Student: Which surface of the target, diphthamide biosynthesis protein 3, does this nanobody cover?

Tutor: It covers the acidic N-terminal stretch and a neighbouring strand and loop containing tyrosine, proline and cysteine. All structures and binding effects here are computed predictions and may be mistaken.

Student: The target sequence is MSYDDVEIEDMEWNEELQAYTYPCPCGDLFQITKDDLKLGEEIARCPSCSLYITVIYNIEDFSDHNRNNKPLQPSNPQSLTVA

The starting nanobody is QVQLQESGGGLVQAGGSLRLSCAASGSYDSLIIDGWYRQAPGKEREFVAGISGSGGTAYADSVKGRFTISRDNAKNTVYLQMNSLKPEDTAVYYCAVWVRYYYSSSSGGRTTEQYWGQGTQVTVSS

Computed backbone of the complex, before any changes:
């Protein structure tokens, strides 16, 4: 169970980490990279402890702008095949 | 600004219990985290327990099952119930909060600020 649900606009962008960060009670920062957000990841994890938060965001804000030639979006854990 | 006042520390025998309180005063727009931390002599400060603005709780492995964090929103007070105390729990206990302030409607109009109490000594004798 996540420790908290956090809107991405409440997180802080960190240029060195290339990640959004949010305060962890352990004293470190929950982190989720821009690349993970583009892939639909919702979990920001603390590197120093086992806590994690659920990040609330609109994936379209991180997708490429153009839907031209986009293939169907298969689910990672589903048996749906693209190959 | 926020001021934090810890209370409830003291000397207790191993196996005993204490309840720490952290009363917050001052102003803020929203509460993000209430947490308890401790520092034993010669050691780095370590996380003990936290409670999120949505009520999620977290505990260090060393205190799970023995310590319970709770919050009374009406009193703006967070509690740490410490049971089955061990000599290794001896430390100065600090409460901390992370709060948010919203400024005007212009962009970038908010901040997150962290405040710490002065600490309360907990000593567990064997």
């Amino acid at each position: 169970m996540s420790y908290d649900d956090v809107e991405i606009e409440d997180m802080e962008w960190n240029e060195e980490l290339q990640a959004y960060t949010y305060p962890c009670p352990c004293g470190d920062l929950f982190q989720i990279t821009k690349d993970d957000l583009k892939l639909g990841e919702e979990i920001a994890r603390c590197p120093s402890c086992s806590l994690y938060i659920t990040v609330i965001y609109n994936i379209e804000d991180f997708s490429d702008h153009n839907r031209n030639n986009k293939p169907l979006q298969p689910s990672n854990p589903q048996s749906l095949t693209v190959a | 600004q926020v001021q934090l006042q810890e209370s409830g520390g003291g000397l207790v025998q191993a196996g005993g219990s204490l309840r720490l309180s952290c009363a917050a005063s001052g102003s803020y727009d929203s509460l993000i985290i209430d947490g308890w931390y401790r520092q034993a002599p010669g050691k780095e400060r370590e996380f003990v327990a936290g409670i999120s603005g949505s009520g999620g709780t977290a505990y260090a492995d060393s205190v799970k099952g023995r310590f319970t964090i709770s919050r009374d929103n009406a009193k703006n007070t967070v509690y740490l119930q410490m049971n089955s105390l061990k000599p290794e729990d001896t430390a100065v206990y600090y409460c901390a909060v992370w709060v948010r302030y919203y400024y005007s409607s212009s962009s970038g109009g908010r901040t997150t600020e962290q405040y710490w109490g002065q600490g309360t000594q907990v000593t567990v004798s064997s």

Numbering along each chain, rather than by an antibody scheme, what touches what?

Tutor: The binder's CDR2 lies along target Tyr3 and Asp4. CDR1 and framework residues Tyr37 and Phe47 cover the target from Tyr22 to Pro25, while CDR3 arginines reach the backbone of target Glu9 and Asp10.

Student: What does the binder swap Ser54Asn do?

Tutor: Computed binding is essentially unchanged. Serine and asparagine both hydrogen-bond to target Asp4 from this CDR2 position, so one neutral donor seems to stand in for another. The starting design remains the current lead.

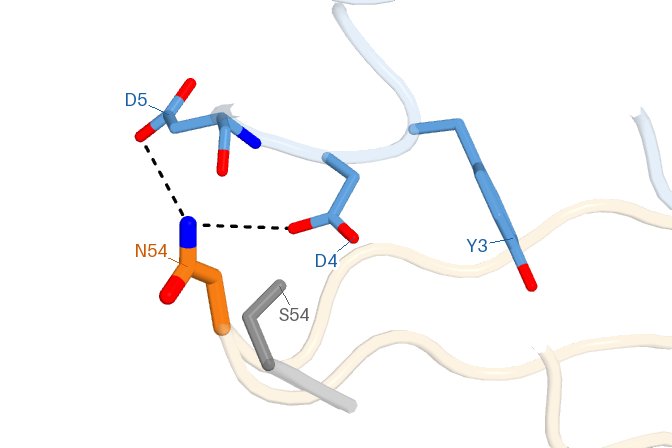
Ser54Asn beside target Tyr3, Asp4 and Asp5, with the old side chain gray, the new one orange and target residues blue. Throughout, dashed lines are the polar contacts of just the one model drawn; the discussion ignores those that don't recur across predictions.

Student: And Gly56Asn?

Tutor: The predicted effect is positive. This CDR2 glycine only grazes target Tyr3, whereas asparagine rests against it and hydrogen-bonds to its backbone, with a shift in pose. A polar side chain probably uses previously empty space. This mutant becomes the current lead.

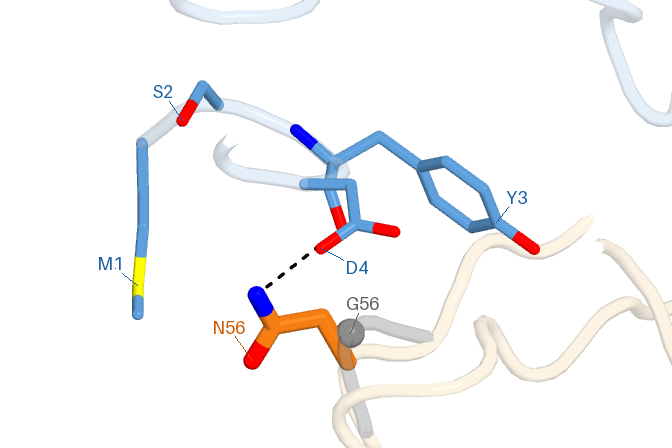
Gly56Asn near target Met1, Ser2, Tyr3 and Asp4, with the old binder laid onto the new pose.

Student: What about Asp29Thr/Ile32Tyr/Gly50Thr?

Tutor: Computed binding goes down sharply, and no reliable pose emerges. In CDR1, Asp29 has no stable contact and Ile32 leans on target Tyr22; Gly50 in CDR2 skims target Tyr3. Added bulk at 32 or 50 might crowd the interface, but the swaps can't be separated.

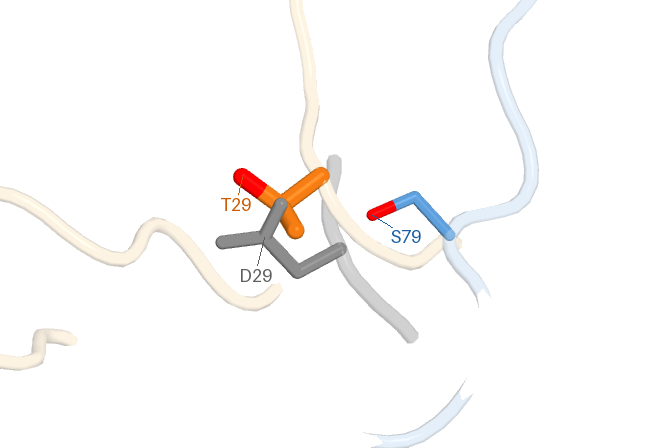
Asp29Thr near target Ser79, with the mutant laid onto the earlier pose.

Student: How does Gly26Ile/Tyr28Val/Tyr102Glu fare?

Tutor: It is predicted to diminish binding greatly, leaving the placement uncertain. CDR3's Tyr102 lies against target Pro77, which glutamate would suit less well. The CDR1 positions have no lasting target contact, though they could affect loop shape.

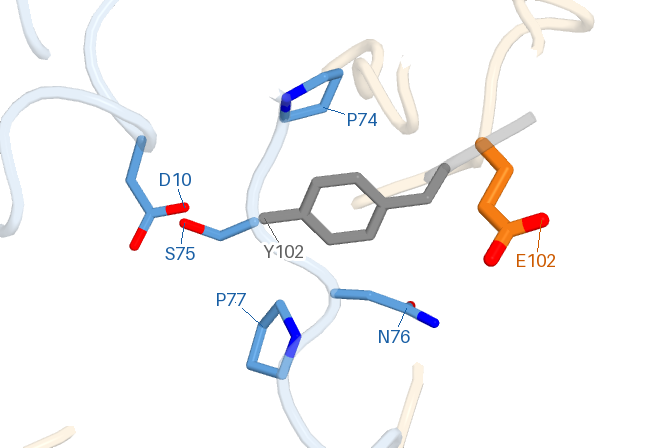
Tyr102Glu near target Asp10 and Pro74 to Pro77, with the mutant laid onto the earlier pose.

Student: What happens with Ile33Thr/Ser54Asn/Ser105Gly?

Tutor: It is predicted to boost binding greatly. In CDR1, Ile33 touches target Pro23 and Pro25; threonine keeps Pro25 and adds contact and a hydrogen bond with Tyr3. Asn54 bonds to and nestles against target Asp4, while CDR3 position 105 stays without steady contact. The pose shifts, bringing binder Trp98 onto Pro25 and costing Arg110 a bond to target Asp10's backbone.

Threonine's hydroxyl is a plausible cause, since Ser54Asn alone was neutral earlier, but no mutant isolates it. All three swaps enter the current lead.

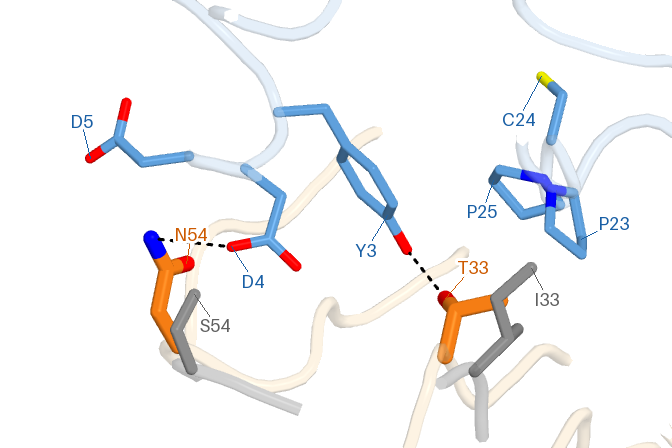
Ile33Thr/Ser54Asn among target Tyr3, Asp4, Asp5, Pro23, Cys24 and Pro25.

Student: And Ile32Gln/Gly50Ala/Arg110Tyr?

Tutor: The predicted effect is strongly negative. Gln32 keeps target Tyr22 but loses Pro23. Tyr110 bonds to target Asp10's backbone but lacks arginine's salt bridge to that residue and its bond to Glu9. Ala50 presses on target Tyr3 and Pro25, possibly as a wedge, since binder Thr33 and Trp98 leave Pro25 and Ile51 loses its backbone bond to Tyr3.

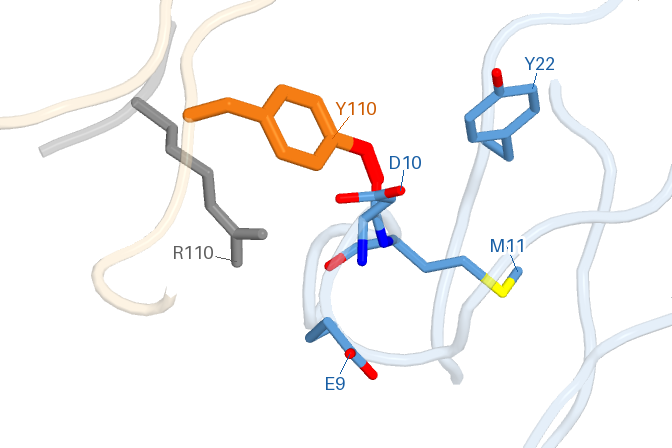
Arg110Tyr beside target Glu9, Asp10, Met11 and Tyr22.

Student: What does Ala58Gly do?

Tutor: Computed binding goes down. This CDR2 methyl group sits against target Tyr3 and Leu51, which glycine hardly reaches. Binder Asn56 also loses its bond to Tyr3's backbone. Arg110 gains a salt bridge to target Glu12, apparently too little to make up for the lost packing.

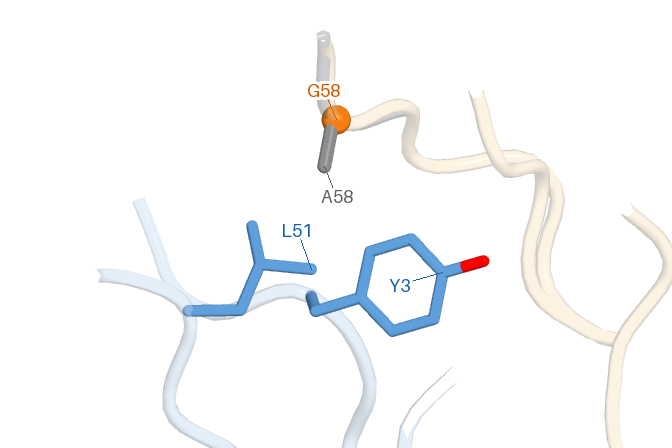
Ala58Gly beside target Tyr3 and Leu51, with the old binder laid onto the new pose.

Student: How about Ile51Leu/Ser52Trp/Gly53Pro?

Tutor: Computed binding goes down steeply, with no dependable pose. In the current lead, Ile51 and Ser52 hydrogen-bond through their backbones to target Tyr3, and the serine side chain bonds to Tyr3's backbone. Gly53 brushes target Asp4. A large indole or a rigid proline could disrupt this close CDR2 fit.

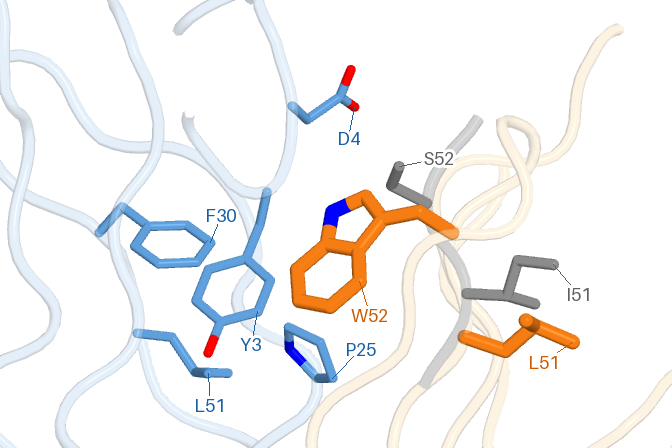
Ile51Leu/Ser52Trp near target Tyr3, Asp4, Pro25, Phe30 and Leu51.

Student: And Ser52Gln/Arg100Lys/Arg110Gln?

Tutor: This mutant is predicted to diminish binding severely, and its position on the target is unresolved. It alters Ser52's grip on target Tyr3, Arg100's bond to Asp10's backbone and Arg110's salt bridge all together. Lysine keeps the charge but lacks arginine's spread of donors; any of the swaps could contribute.

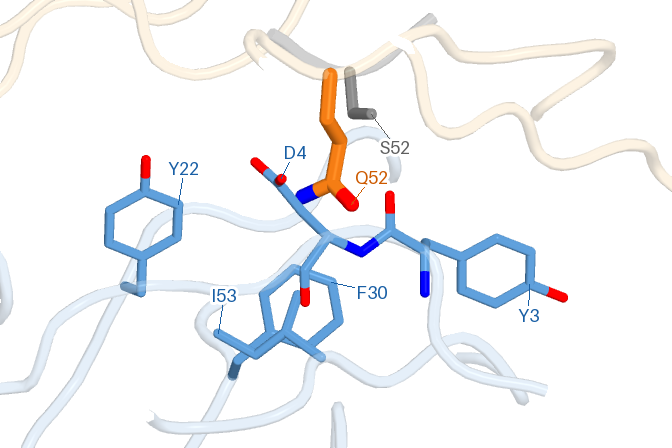
Ser52Gln near target Tyr3, Asp4, Tyr22, Phe30 and Ile53.

Student: What comes of Ile51Tyr/Ser52Tyr/Ala58Val?

Tutor: The predicted effect is heavily negative, and no trustworthy complex forms. All three original residues meet target Tyr3, with Ala58 also touching Leu51. Each replacement is larger, so overcrowding is a reasonable guess.

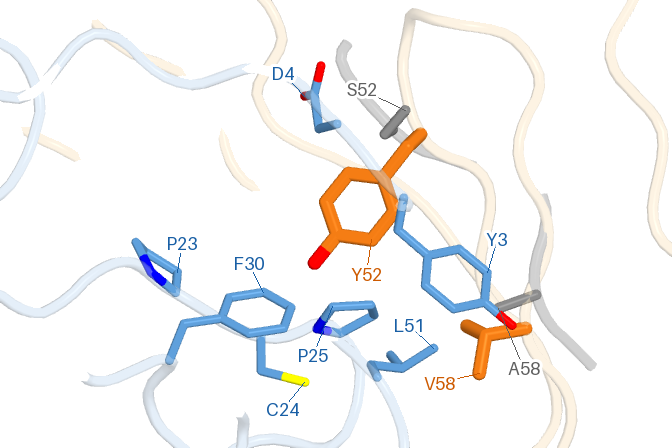
Ser52Tyr/Ala58Val near target Tyr3, Asp4, Pro23 to Pro25, Phe30 and Leu51.

Student: What about Asp34Glu/Ile51Ser/Ser52Met?

Tutor: Computed binding goes down a long way. The pose shifts: Met52 settles on target Phe30 and Leu51, Ser51 loses steady contact, and CDR1's Glu34 grazes Pro25 instead of Tyr3. Binder Thr33, Asn56 and positions 51 and 52 all lose their hydrogen bonds to Tyr3. New contacts, including binder Ala58 with target Cys49, seem a poor substitute.

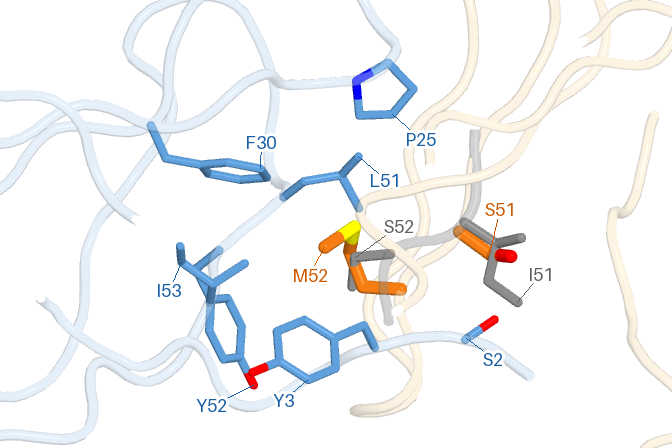
Ile51Ser/Ser52Met near target Ser2, Tyr3, Pro25, Phe30 and Leu51 to Ile53, with the old binder laid onto the new pose.

Student: And Asp34Gly?

Tutor: It is predicted to diminish binding. Either residue makes only glancing contact with target Tyr3, so direct contacts don't explain it. Binder Trp98 does come off target Pro25, hinting that Asp34 supports the surrounding structure.

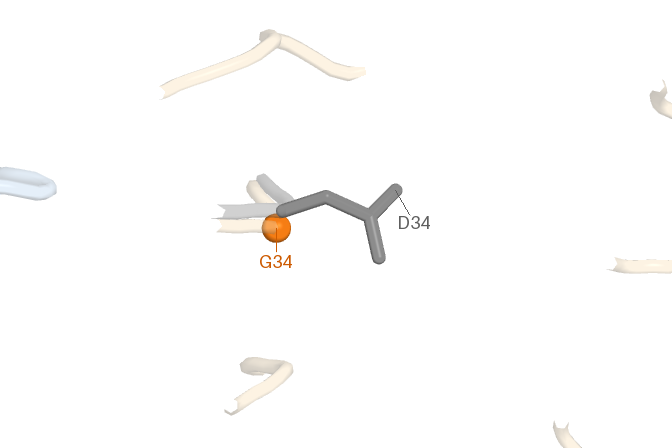
Asp34Gly, with no target residue close enough to be drawn.

Student: How does Gly50Tyr/Asn56Phe/Arg110Lys do?

Tutor: The predicted effect is very negative, with no credible pose. Phenylalanine cannot make Asn56's side-chain bonds to the backbone of target Ser2 and Tyr3. Tyrosine at 50 may not fit beside Tyr3, and lysine may not reproduce Arg110's hold on Glu9 and Asp10. Their separate shares are unknown.

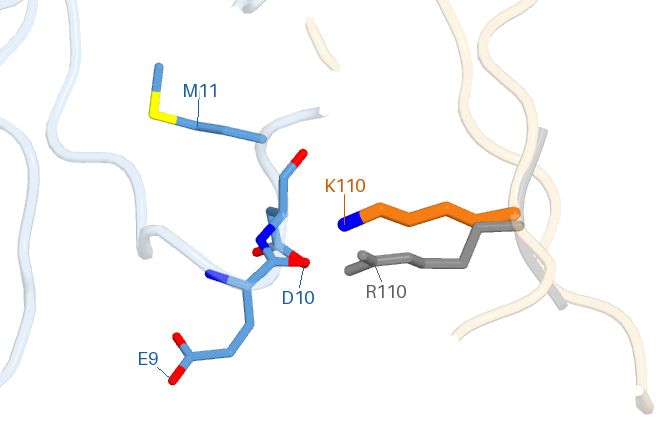
Arg110Lys near target Glu9, Asp10 and Met11, with the mutant laid onto the earlier pose.

Student: What about Ile32Phe/Asp34Asn/Tyr102Trp?

Tutor: Computed binding goes down markedly. Phe32 spreads over target Tyr3, Asp4, Val6, Tyr22 and Ile53, while Asn34 has no steady contact and Trp102, like tyrosine, only brushes Asp10. Binder Arg100 trades its bond to Asp10's backbone for one to Tyr22, Arg110 loses Glu9, and Trp98 leaves Pro25. Broader contact at one position may come at CDR3's expense.

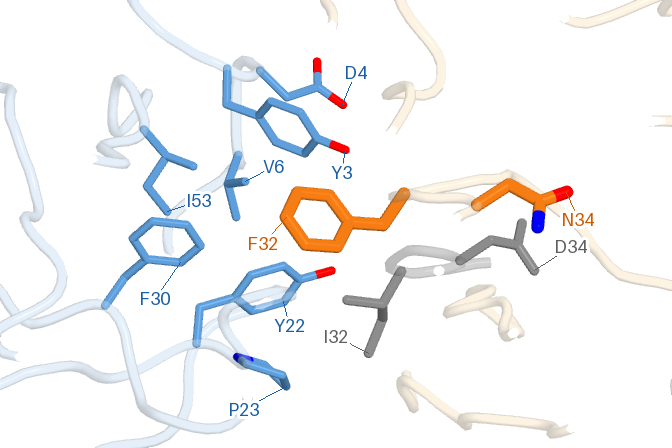
Ile32Phe/Asp34Asn near target Tyr3, Asp4, Val6, Tyr22, Pro23, Phe30 and Ile53.

Student: And Ser52Arg?

Tutor: This swap alone is predicted to diminish binding drastically, leaving no reliable pose. Serine tucks against target Tyr3 and Asp4 and bonds to Tyr3's backbone. Arginine's charge might suit the nearby aspartates, but it is probably too long for the space.

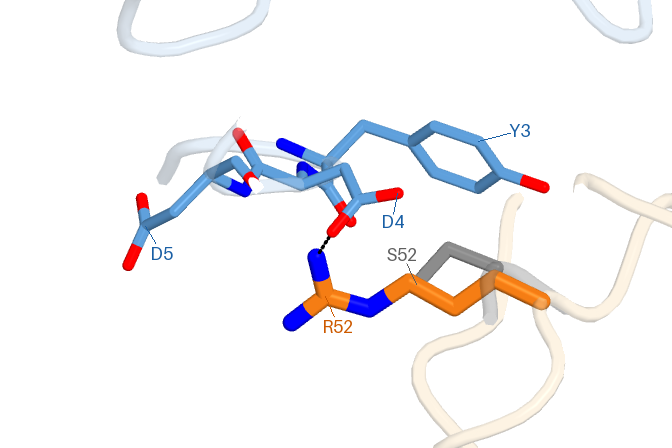
Ser52Arg beside target Tyr3, Asp4 and Asp5.

Student: What does Asn54Glu do?

Tutor: The predicted effect is negative. Glutamate touches target Asp4 and Asp5, but replaces a hydrogen bond to Asp4 with a like charge beside both, so repulsion is the likely cause. Binder Trp98 also loses target Pro25, although Arg110 gains a salt bridge to Glu12.

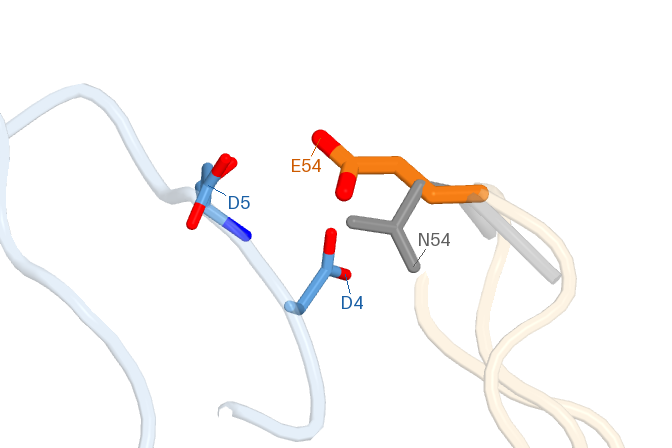
Asn54Glu beside target Asp4 and Asp5, with the old binder laid onto the new pose.

Student: How about Ile51Met/Ser52Arg/Arg110Phe?

Tutor: Computed binding goes down sharply, with the placement unresolved. Ser52Arg does that alone, so we learn little about methionine at 51, whose predecessor bonds to target Tyr3 through its backbone, or about phenylalanine, which cannot form a salt bridge with Asp10.

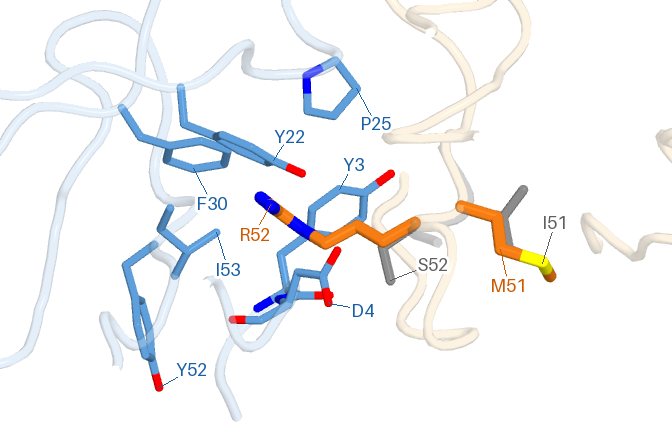
Ile51Met/Ser52Arg near target Tyr3, Asp4, Tyr22, Pro25, Phe30, Tyr52 and Ile53, with the mutant laid onto the earlier pose.

Student: And Gly53Asn/Arg100Pro/Arg110Gln?

Tutor: The predicted effect is strongly negative. Asn53 gains a backbone bond to target Asp4, but Pro100 loses Asp10, and Gln110 bonds to Asp10's backbone without the salt bridge or the bond to Glu9. Binder Thr112 reaches target Pro23 as Thr33 leaves Pro25. Removing both positive charges beside an acidic patch plausibly outweighs the gains.

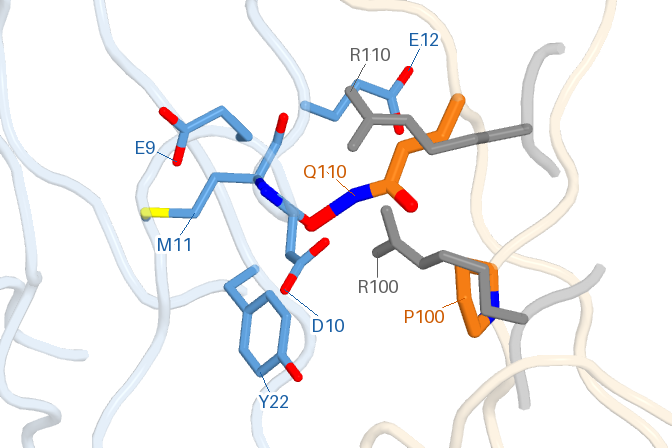
Arg100Pro/Arg110Gln near target Glu9, Asp10, Met11, Glu12 and Tyr22.

Student: Which design comes out best overall?

Tutor: The one carrying Ile33Thr/Ser54Asn/Gly56Asn/Ser105Gly. It has a confidently modelled interface and is predicted to bind far better than the start.

Its sequence is QVQLQESGGGLVQAGGSLRLSCAASGSYDSLITDGWYRQAPGKEREFVAGISGNGNTAYADSVKGRFTISRDNAKNTVYLQMNSLKPEDTAVYYCAVWVRYYYSGSSGGRTTEQYWGQGTQVTVSS

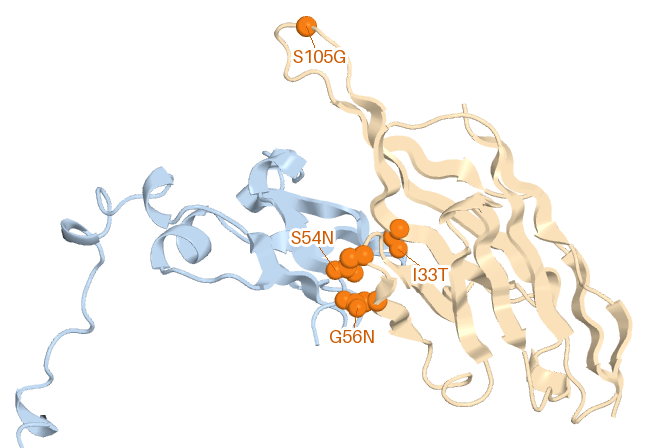
The whole final complex, with the target pale blue, the binder pale orange and side chains that differ from the start as orange spheres.

Student: So what does this target want from a binder?

Tutor: The predictions favor small or polar residues around target Tyr3 and Asp4: serine at binder position 52, asparagine at 56, a neutral donor at 54 and alanine's methyl at 58, with Ile51's backbone bonded to Tyr3. Thr33 links Tyr3 to the target's Tyr22 to Pro25 patch, which is covered by the hydrophobic side chains of binder Ile32, Tyr37, Phe47 and Trp98. Arg100 and Arg110 supply donors and positive charge at target Glu9 and Asp10, though neither is tested alone.

They disfavor a long side chain at 52, negative charge at 54, and glycine at 34 or 58. Enlarging Gly50 or replacing Ile32 also looks risky, but that evidence comes only from combined swaps.